# Mutating a minibinder against a winged helix-turn-helix protein

The target is a winged helix-turn-helix domain-containing protein from Candidatus Bathyarchaeota.

Target sequence: MSLEDYAKSKLWPILVETVHALIMYTHHKTYTEEVILSEKPDVKPNELAAQLGIPLGEALVILHELEKQVK

Starting binder sequence: MSESEIKKEIILFVIFLILFALDSADEEDEDDDDDDDDDDDDDSSKKYNKAILKRNTKKIKKIIKEDSSSETLPLAILIIDVMLSLM

Predicted complex (target, then binder):
């Protein structure tokens, strides 16, 4: 499923809320924007999760938010 | 029943077990002695996380009861995984 398909789910806002409660979420998002996307603009959610050692759901939210900002 | 439908029923069962366990963990704090007067109140962070976990558990249960389609279950699993990181 694409990130857009996930964002249409009734569960998406719940995922976002849960991810935003993670203490390191802001740091992971900033690092992704400034470092990871500069090196790998096409990084996939599973690759981001593995690189940062974070849950896949956090990676999905981070990439979805940054994709909206970049475009 | 196909193999795909059997896996879906197993996944639903596991999801509800995990959600039930998360709800039960919220109620086990009554028998503790508060011997430690530490200043930092790490308790405030745990109470906040427990409140979020409880609220989101209820929301997920409601949504899954209304729609247990093949698109809903993967996302529910992702949320539960993140919720486990809050614990």
């Amino acid at each position: 499923m694409s990130l857009e398909d996930y964002a249409k789910s009734k569960l998406w806002p719940i995922l976002v809320e849960t991810v935003h409660a993670l203490i390191m979420y802001t740091h992971h998002k900033t690092y992704t924007e400034e470092v990871i996307l500069s090196e790998k603009p096409d990084v996939k959610p599973n690759e981001l999760a593995a690189q940062l050692g974070i849950p896949l759901g956090e990676a999905l939210v981070i990439l979805h938010e940054l994709e909206k900002q970049v475009k | 029943m196909s193999e795909s439908e059997i896996k879906k029923e197993i996944i639903l069962f596991v999801i509800f077990l995990i959600l039930f366990a998360l709800d039960s963990a919220d109620e086990e704090d009554e028998d503790d002695d508060d011997d430690d007067d530490d200043d930092d109140d790490d308790d405030s962070s745990k109470k906040y996380n427990k409140a979020i976990l409880k609220r989101n558990t209820k929301k997920i249960k409601k949504i899954i009861k209304e729609d247990s389609s093949s698109e809903t279950l993967p996302l529910a699993i992702l949320i539960i995984d993140v919720m486990l990181s809050l614990m």

All structures and outcomes described here come from computation, and none has been measured in an experiment.

## Design 1

What happens when the binder takes phenylalanine in place of both Arg55 and Ile63 and arginine in place of Lys59 in helix 2, plus isoleucine in place of Leu86 in helix 3?

The design comes out behind the starting baseline in the prediction. Arg59 preserves a salt bridge to target Glu17, but uncharged Phe55 cannot replace the one from Arg55, and Ile86 loses target Ala21. These losses may outweigh the packing that Phe63 adds against target Ile14.

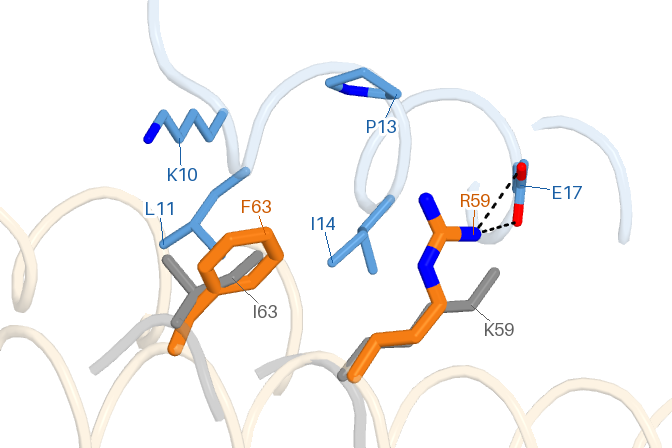
Phenylalanine in place of Ile63 and arginine in place of Lys59, with old side chains gray, new ones orange, and target Lys10, Leu11, Ile14 and Glu17 blue. Here and below, any dashes link polar atoms that lie close in one sampled model; only those that persist from model to model count as bonds in the text.

## Design 2

How does the binder fare with glutamate in place of Ile60 in helix 2 and, in helix 3, aspartate in place of Thr72, tyrosine in place of Ile79 and asparagine in place of Met83?

It is far inferior by the score. In the baseline, Ile60, Thr72 and Ile79 together cover target Leu11, Ile14 and Leu15. Charges and a bulky ring probably suit this hydrophobic patch poorly, but the variant cannot be placed reliably, so its contacts are unknown.

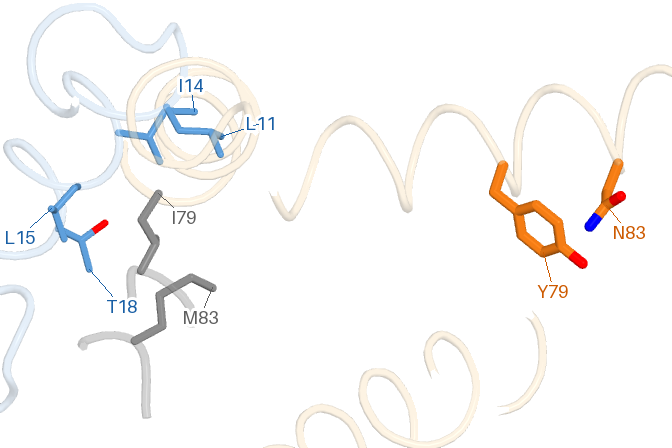
Tyrosine in place of Ile79 and asparagine in place of Met83, overlaid on the earlier pose beside target Leu11, Ile14, Leu15 and Thr18.

## Design 3

What follows from phenylalanine in place of Arg55, valine in place of Ile60 and aspartate in place of Glu66 in helix 2, with lysine in place of Met83 in helix 3?

The combination is computed to be unfavorable. Val60 reaches target Leu11 as well as Ile14, Asp66 gives up a marginal contact with target Lys10, and position 83 still only grazes target Thr18. As in design 1, the salt bridge from Arg55 to target Glu17 disappears, a plausible cost that neither design isolates.

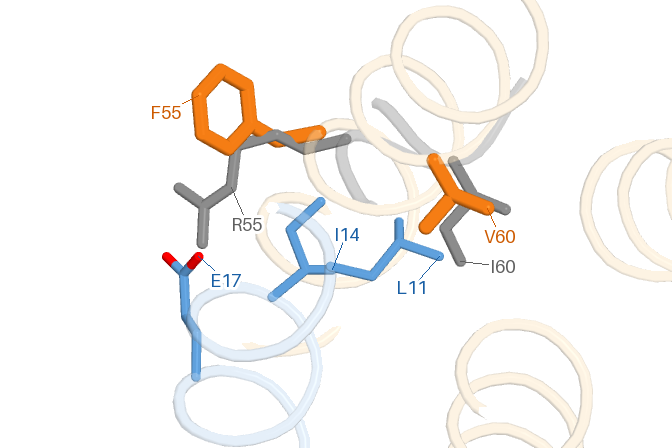
Valine in place of Ile60 and phenylalanine in place of Arg55, with target Leu11, Ile14 and Glu17.

## Design 4

What is the effect of isoleucine in place of Ser45 and arginine in place of Lys59 in helix 2, with isoleucine in place of Leu78 in helix 3?

This design is predicted to bind more tightly and becomes the baseline. Ile78 keeps target Leu56 and Leu60 and adds Tyr6 and Leu15, suggesting that its branching fits this hydrophobic surface better. Arg59 retains the lysine's contacts with target Ile14 and Glu17, while position 45 has no lasting contact before or after. No single mutation can be given the credit.

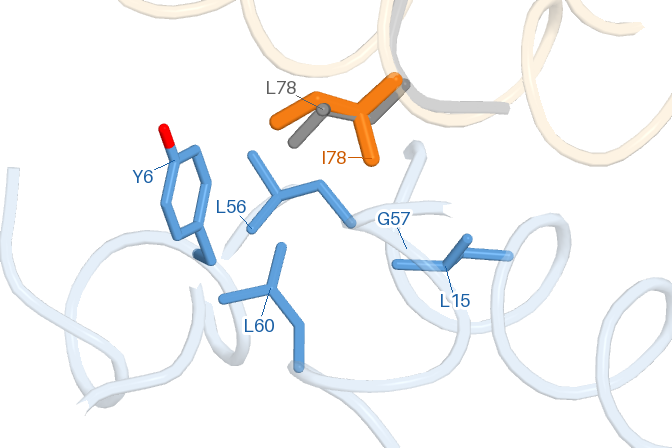
Isoleucine in place of Leu78, among target Tyr6, Leu15, Leu56 and Leu60.

## Design 5

What does leucine in place of Ile60, in the binder's helix 2, do alone?

The prediction is essentially level, and the baseline stays. Both side chains rest against target Ile14, as might be expected of equally sized hydrophobic isomers. A new contact between binder Ile52 and target Glu17 brings no evident advantage.

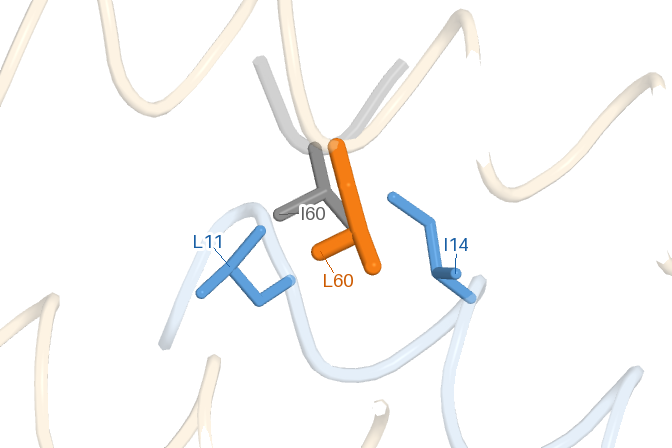
Leucine in place of Ile60, beside target Leu11 and Ile14.

## Design 6

How does the binder respond to aspartate in place of Glu71 in helix 3?

The mutation is computed to be about neutral and is not adopted. Aspartate is shorter by one carbon but keeps both the negative charge and the contact with target Met1, which probably explains the similarity.

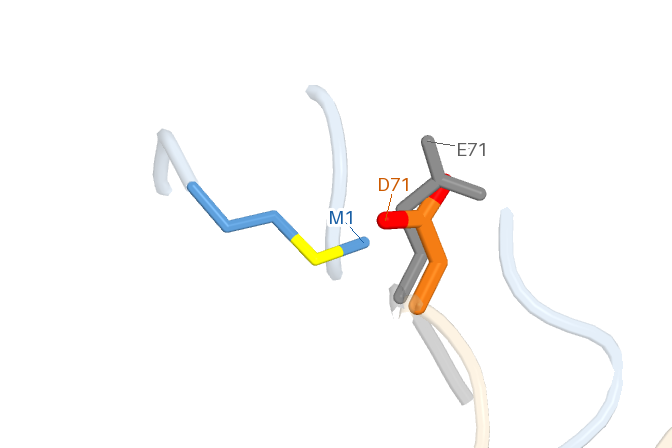
Aspartate in place of Glu71, next to target Met1.

## Design 7

What comes of tryptophan in place of Tyr48 and tyrosine in place of Asn56 in helix 2, with valine in place of Glu71 in helix 3?

The binder is predicted to bind more weakly. Trp48 gains packing against target Ala21, and Val71 against target Tyr6. However, Tyr56 trades the asparagine's hydrogen bond to target Thr18 for one to target Glu17, which loses its salt bridge with binder Arg55. The larger ring may disrupt a polar arrangement worth more than the added packing.

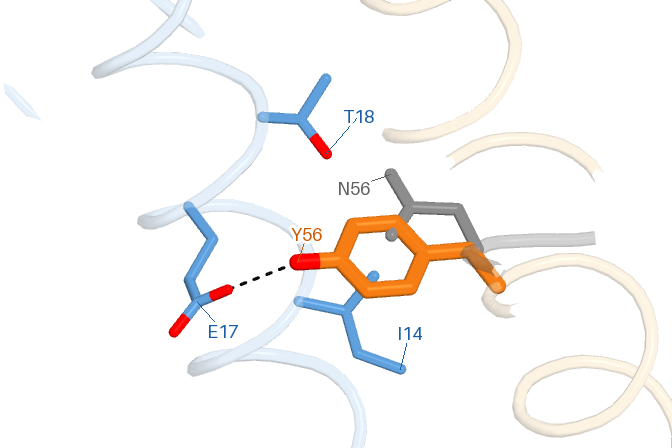
Tyrosine in place of Asn56, with target Ile14, Glu17 and Thr18.

## Design 8

Where does the binder stand with glutamate in place of Asn49 and threonine in place of Ile60 in helix 2, and phenylalanine in place of Ala76 in helix 3?

It comes out far behind in the prediction. Position 60 shifts from target Ile14 to Leu11, binder Val82 exchanges target Leu22 for Leu15, and positions 49 and 76 remain peripheral. Polar threonine may suit the hydrophobic patch poorly, or phenylalanine may crowd the helices, but the contacts leave the size of the drop unexplained.

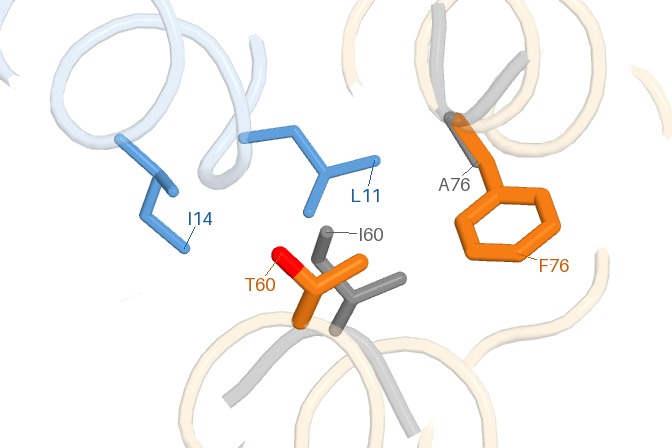
Threonine in place of Ile60 and phenylalanine in place of Ala76, near target Leu11 and Ile14.

## Design 9

What results from methionine in place of Leu12 and lysine in place of Phe20 in the binder's helix 1, together with leucine in place of Ile60 and aspartate in place of Glu71?

The design is superior by the score, and all four mutations enter the baseline. Position 60 moves from target Ile14 to Leu11, Asp71 now only brushes target Met1, and neither helix 1 position engages the target. Since Leu60 and Asp71 are each neutral alone, the gain presumably involves helix 1 or the combination. The contacts do not settle which.

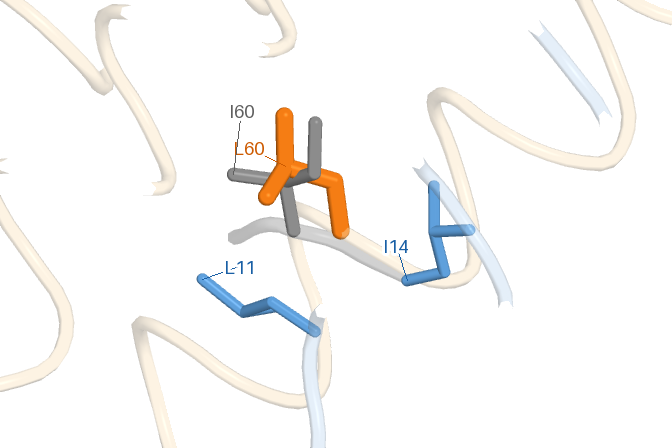
Leucine in place of Ile60, shown with target Leu11 and Ile14.

## Design 10

What if helix 3 carries serine in place of Ala76, proline in place of Asp81 and tyrosine in place of Met83?

These mutations are computed to be strongly unfavorable. The binder sits differently, and all three positions lose their light contacts, previously with target Leu11, Ile14, Thr18, Pro55 and Leu56. Proline lacks the backbone hydrogen bond donor that a helix needs, so distortion of helix 3 is a reasonable, unproven explanation.

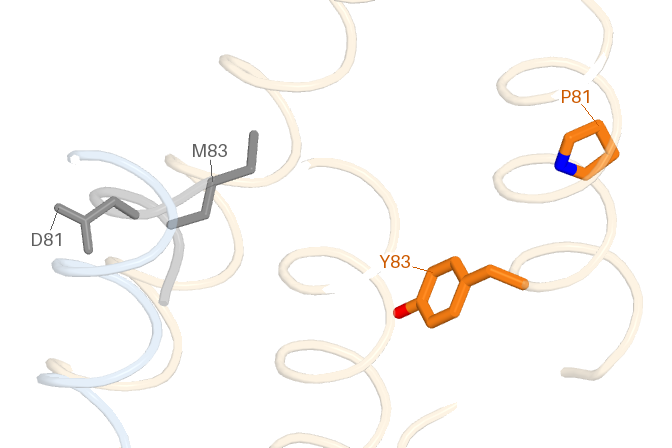
Proline in place of Asp81 and tyrosine in place of Met83, with the old binder overlaid on the new pose.

## Design 11

How does leucine in place of Ala25, in helix 1, affect the binder?

Predicted binding is about the same, so the baseline keeps alanine. Neither residue makes sustained contact with the target, and the extra hydrophobic bulk apparently has nothing there to cover.

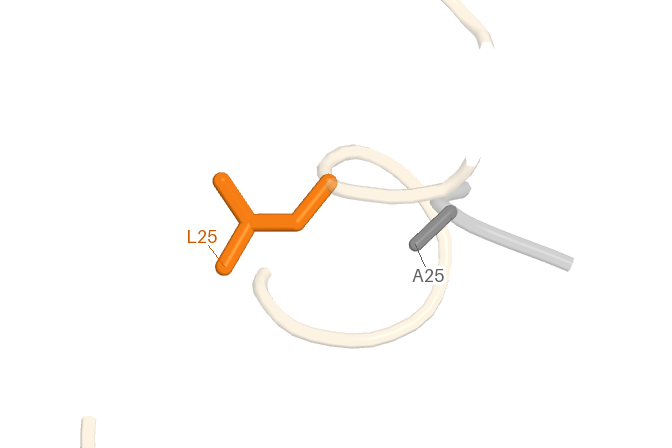
Leucine in place of Ala25, with no target residue close enough to draw.

## Design 12

What happens with tryptophan in place of Leu75 in the binder's helix 3?

By the score, the result is inferior. Tryptophan keeps the leucine's contacts with target Tyr6 and Leu11 and also reaches target Trp12 and Leu15, but binder Leu60 loses its hold on target Leu11. The large ring seems to disturb neighboring packing, so touching more residues need not mean a better fit.

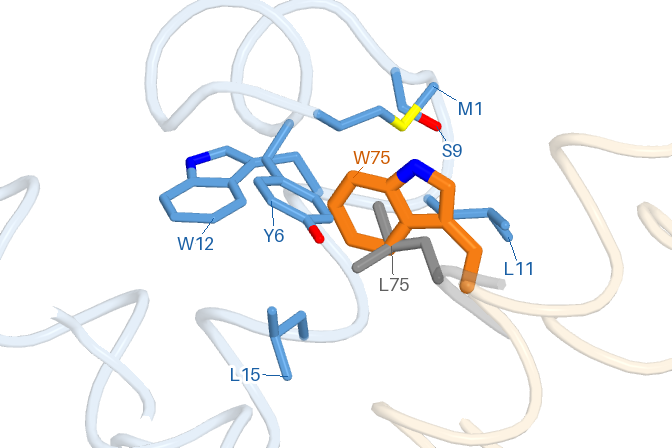
Tryptophan in place of Leu75, among target Tyr6, Leu11, Trp12 and Leu15.

## Design 13

What is the outcome of lysine in place of Arg59 in helix 2, with leucine in place of Ile80 and threonine in place of Val82 in helix 3?

Weaker binding is predicted. Lys59 retains target Ile14 and Glu17, and position 80 stays out of the interface. Val82 nestles against target Thr18, Val19, Leu22 and Gly57, whereas Thr82 meets only target Leu15 and Thr18. Exchanging a methyl group for a hydroxyl in this largely nonpolar site is the likeliest cause, though it is not tested alone.

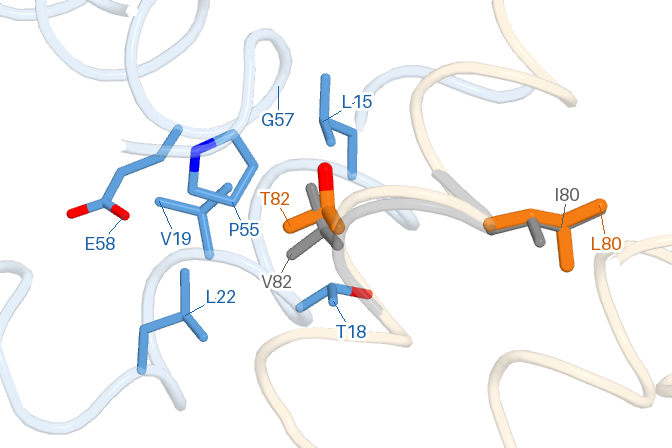
Threonine in place of Val82 and leucine in place of Ile80, with target Leu15, Thr18, Val19, Leu22 and Gly57.

## Design 14

What does glutamate in place of Asp42 do in the binder's helix 2?

The design roughly ties with the baseline in the prediction and is set aside. The charge is conserved and neither side chain engages the target, consistent with little effect.

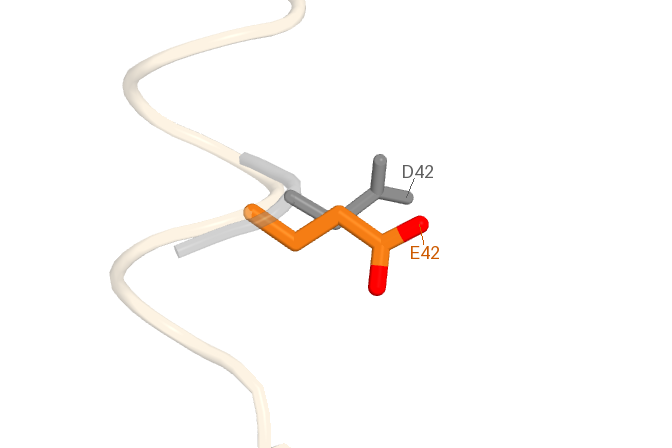
Glutamate in place of Asp42, with no target residue within drawing range.

## Design 15

How does the binder fare with isoleucine in place of Leu60 in helix 2, and aspartate in place of Ile79 and valine in place of Met83 in helix 3?

The prediction puts it behind the baseline. The binder shifts its pose, position 60 returns from target Leu11 to Ile14, and Val83 loses the methionine's faint contacts. Asp79 gives up all of the isoleucine's packing against target Leu11, Ile14 and Leu15. Burying a carboxylate among hydrocarbons is costly, which makes this mutation the leading suspect.

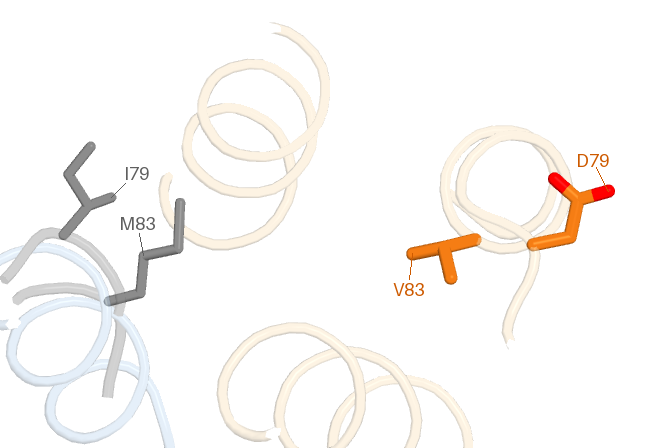
Aspartate in place of Ile79 and valine in place of Met83, with the old binder superimposed on the new pose.

## Design 16

What follows from phenylalanine in place of Asn49 and methionine in place of Ile63 in helix 2, with histidine in place of Met83 and methionine in place of Leu86 in helix 3?

This design is predicted to bind much more weakly. Met63 adds target Ile14, His83 settles against target Thr18, and position 49 still only skims target Ala21. Meanwhile, Met86 loses target Thr18 and Ala21, and binder Val82 exchanges target Val19 for Pro55. Poorer packing at the end of helix 3 may be responsible, but the four effects cannot be separated.

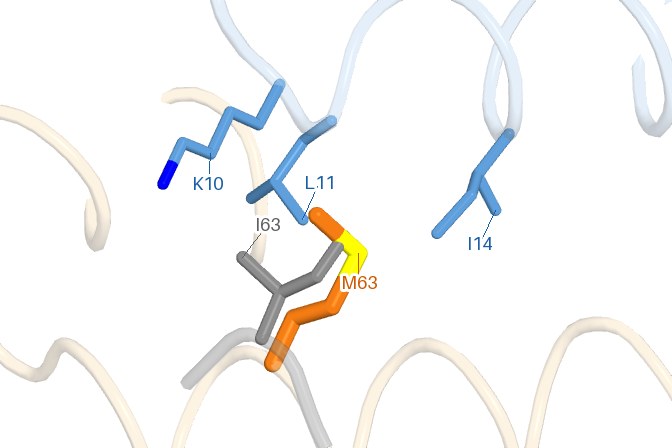
Methionine in place of Ile63, beside target Lys10, Leu11 and Ile14.

## Design 17

What is the effect of valine in place of Ile64 in the binder's helix 2?

The two versions are comparable by the score, and isoleucine stays. Unlike its neighbor Ile63, this position has no stable contact with the target, and a slightly smaller hydrophobic side chain appears to be tolerated.

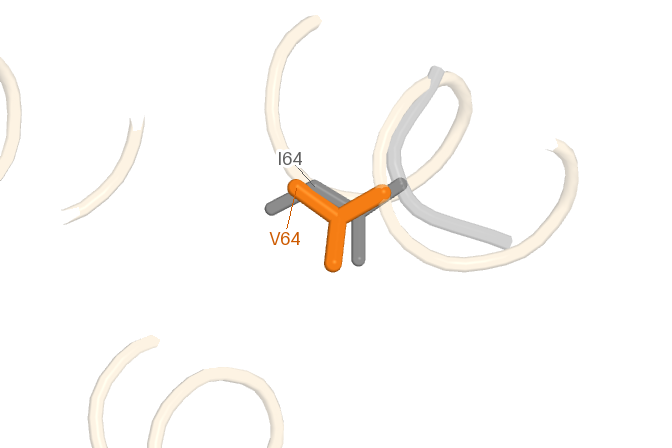
Valine in place of Ile64, with no target residue near enough to show.

## Design 18

What comes of arginine in place of Tyr48 in the binder's helix 2?

The design comes out ahead in the prediction and becomes the baseline. The gain belongs to this one mutation, yet neither residue holds a steady contact with the target, so the contacts do not explain it. Arginine might favor the helix or improve longer-range electrostatics.

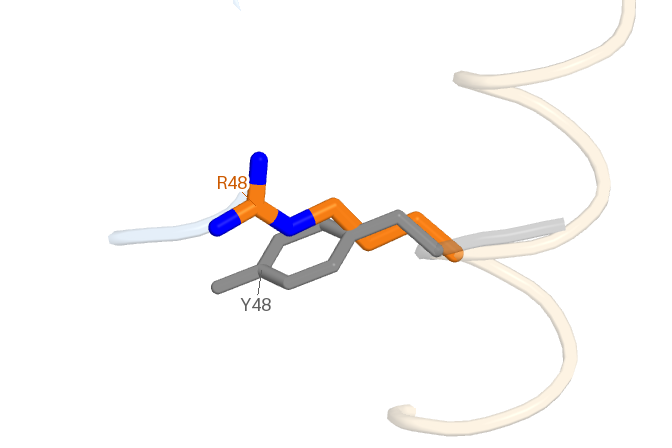
Arginine in place of Tyr48, with no target residue close enough to appear.

## What the target wants from a binder

Design 18 is the best overall, far ahead of the start in the prediction and with a confidently modelled interface. It carries Ile45, Arg59 and Ile78 from design 4, Met12, Lys20, Leu60 and Asp71 from design 9, and Arg48.

Final binder sequence: MSESEIKKEIIMFVIFLILKALDSADEEDEDDDDDDDDDDDDDSIKKRNKAILKRNTKRLKKIIKEDSSSDTLPLAIIIIDVMLSLM

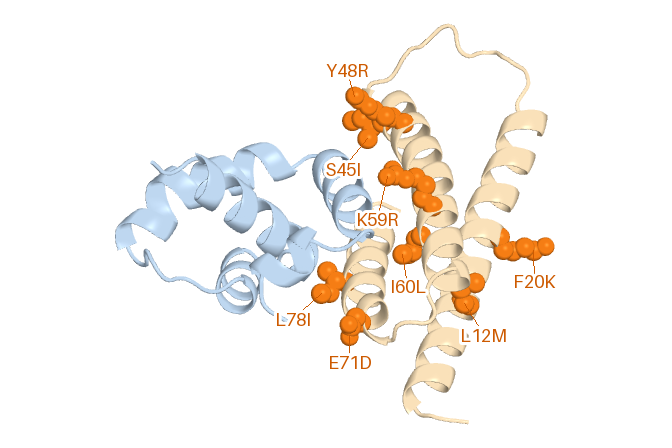
The whole final complex, with the target pale blue, the binder pale orange and side chains that differ from the start as orange spheres.

The predictions favor medium-sized aliphatic side chains along helix 3. Binder Leu75 covers target Tyr6 and Leu11, while binder Ile78 meets target Tyr6, Leu56 and Leu60. Binder Ile79 lies on target Leu11, Ile14 and Leu15. Farther along, binder Val82 fits against target Thr18, Val19, Leu22 and Gly57, and binder Leu86 against target Ala21 and Leu22.

On helix 2, they favor a mixture of packing and polar contacts. Leucine or isoleucine at 60 joins Ile63 over the patch around target Leu11, while binder Ile45 and Ile52 reach target Ile23 and Ala21 in the final model. Positive side chains at 55 and 59 pair with target Glu17, and the compact binder Asn56 hydrogen bonds to target Thr18. Arginine is preferred to tyrosine at 48 despite lacking a steady partner.

The clearest thing to avoid is tryptophan at 75, which is unfavorable on its own. With less certainty, because the mutations come in groups, the predictions also disfavor polar or charged side chains at 60, 79 and 82, aromatic rings at 55 and 56, replacement of Leu86, and proline within helix 3.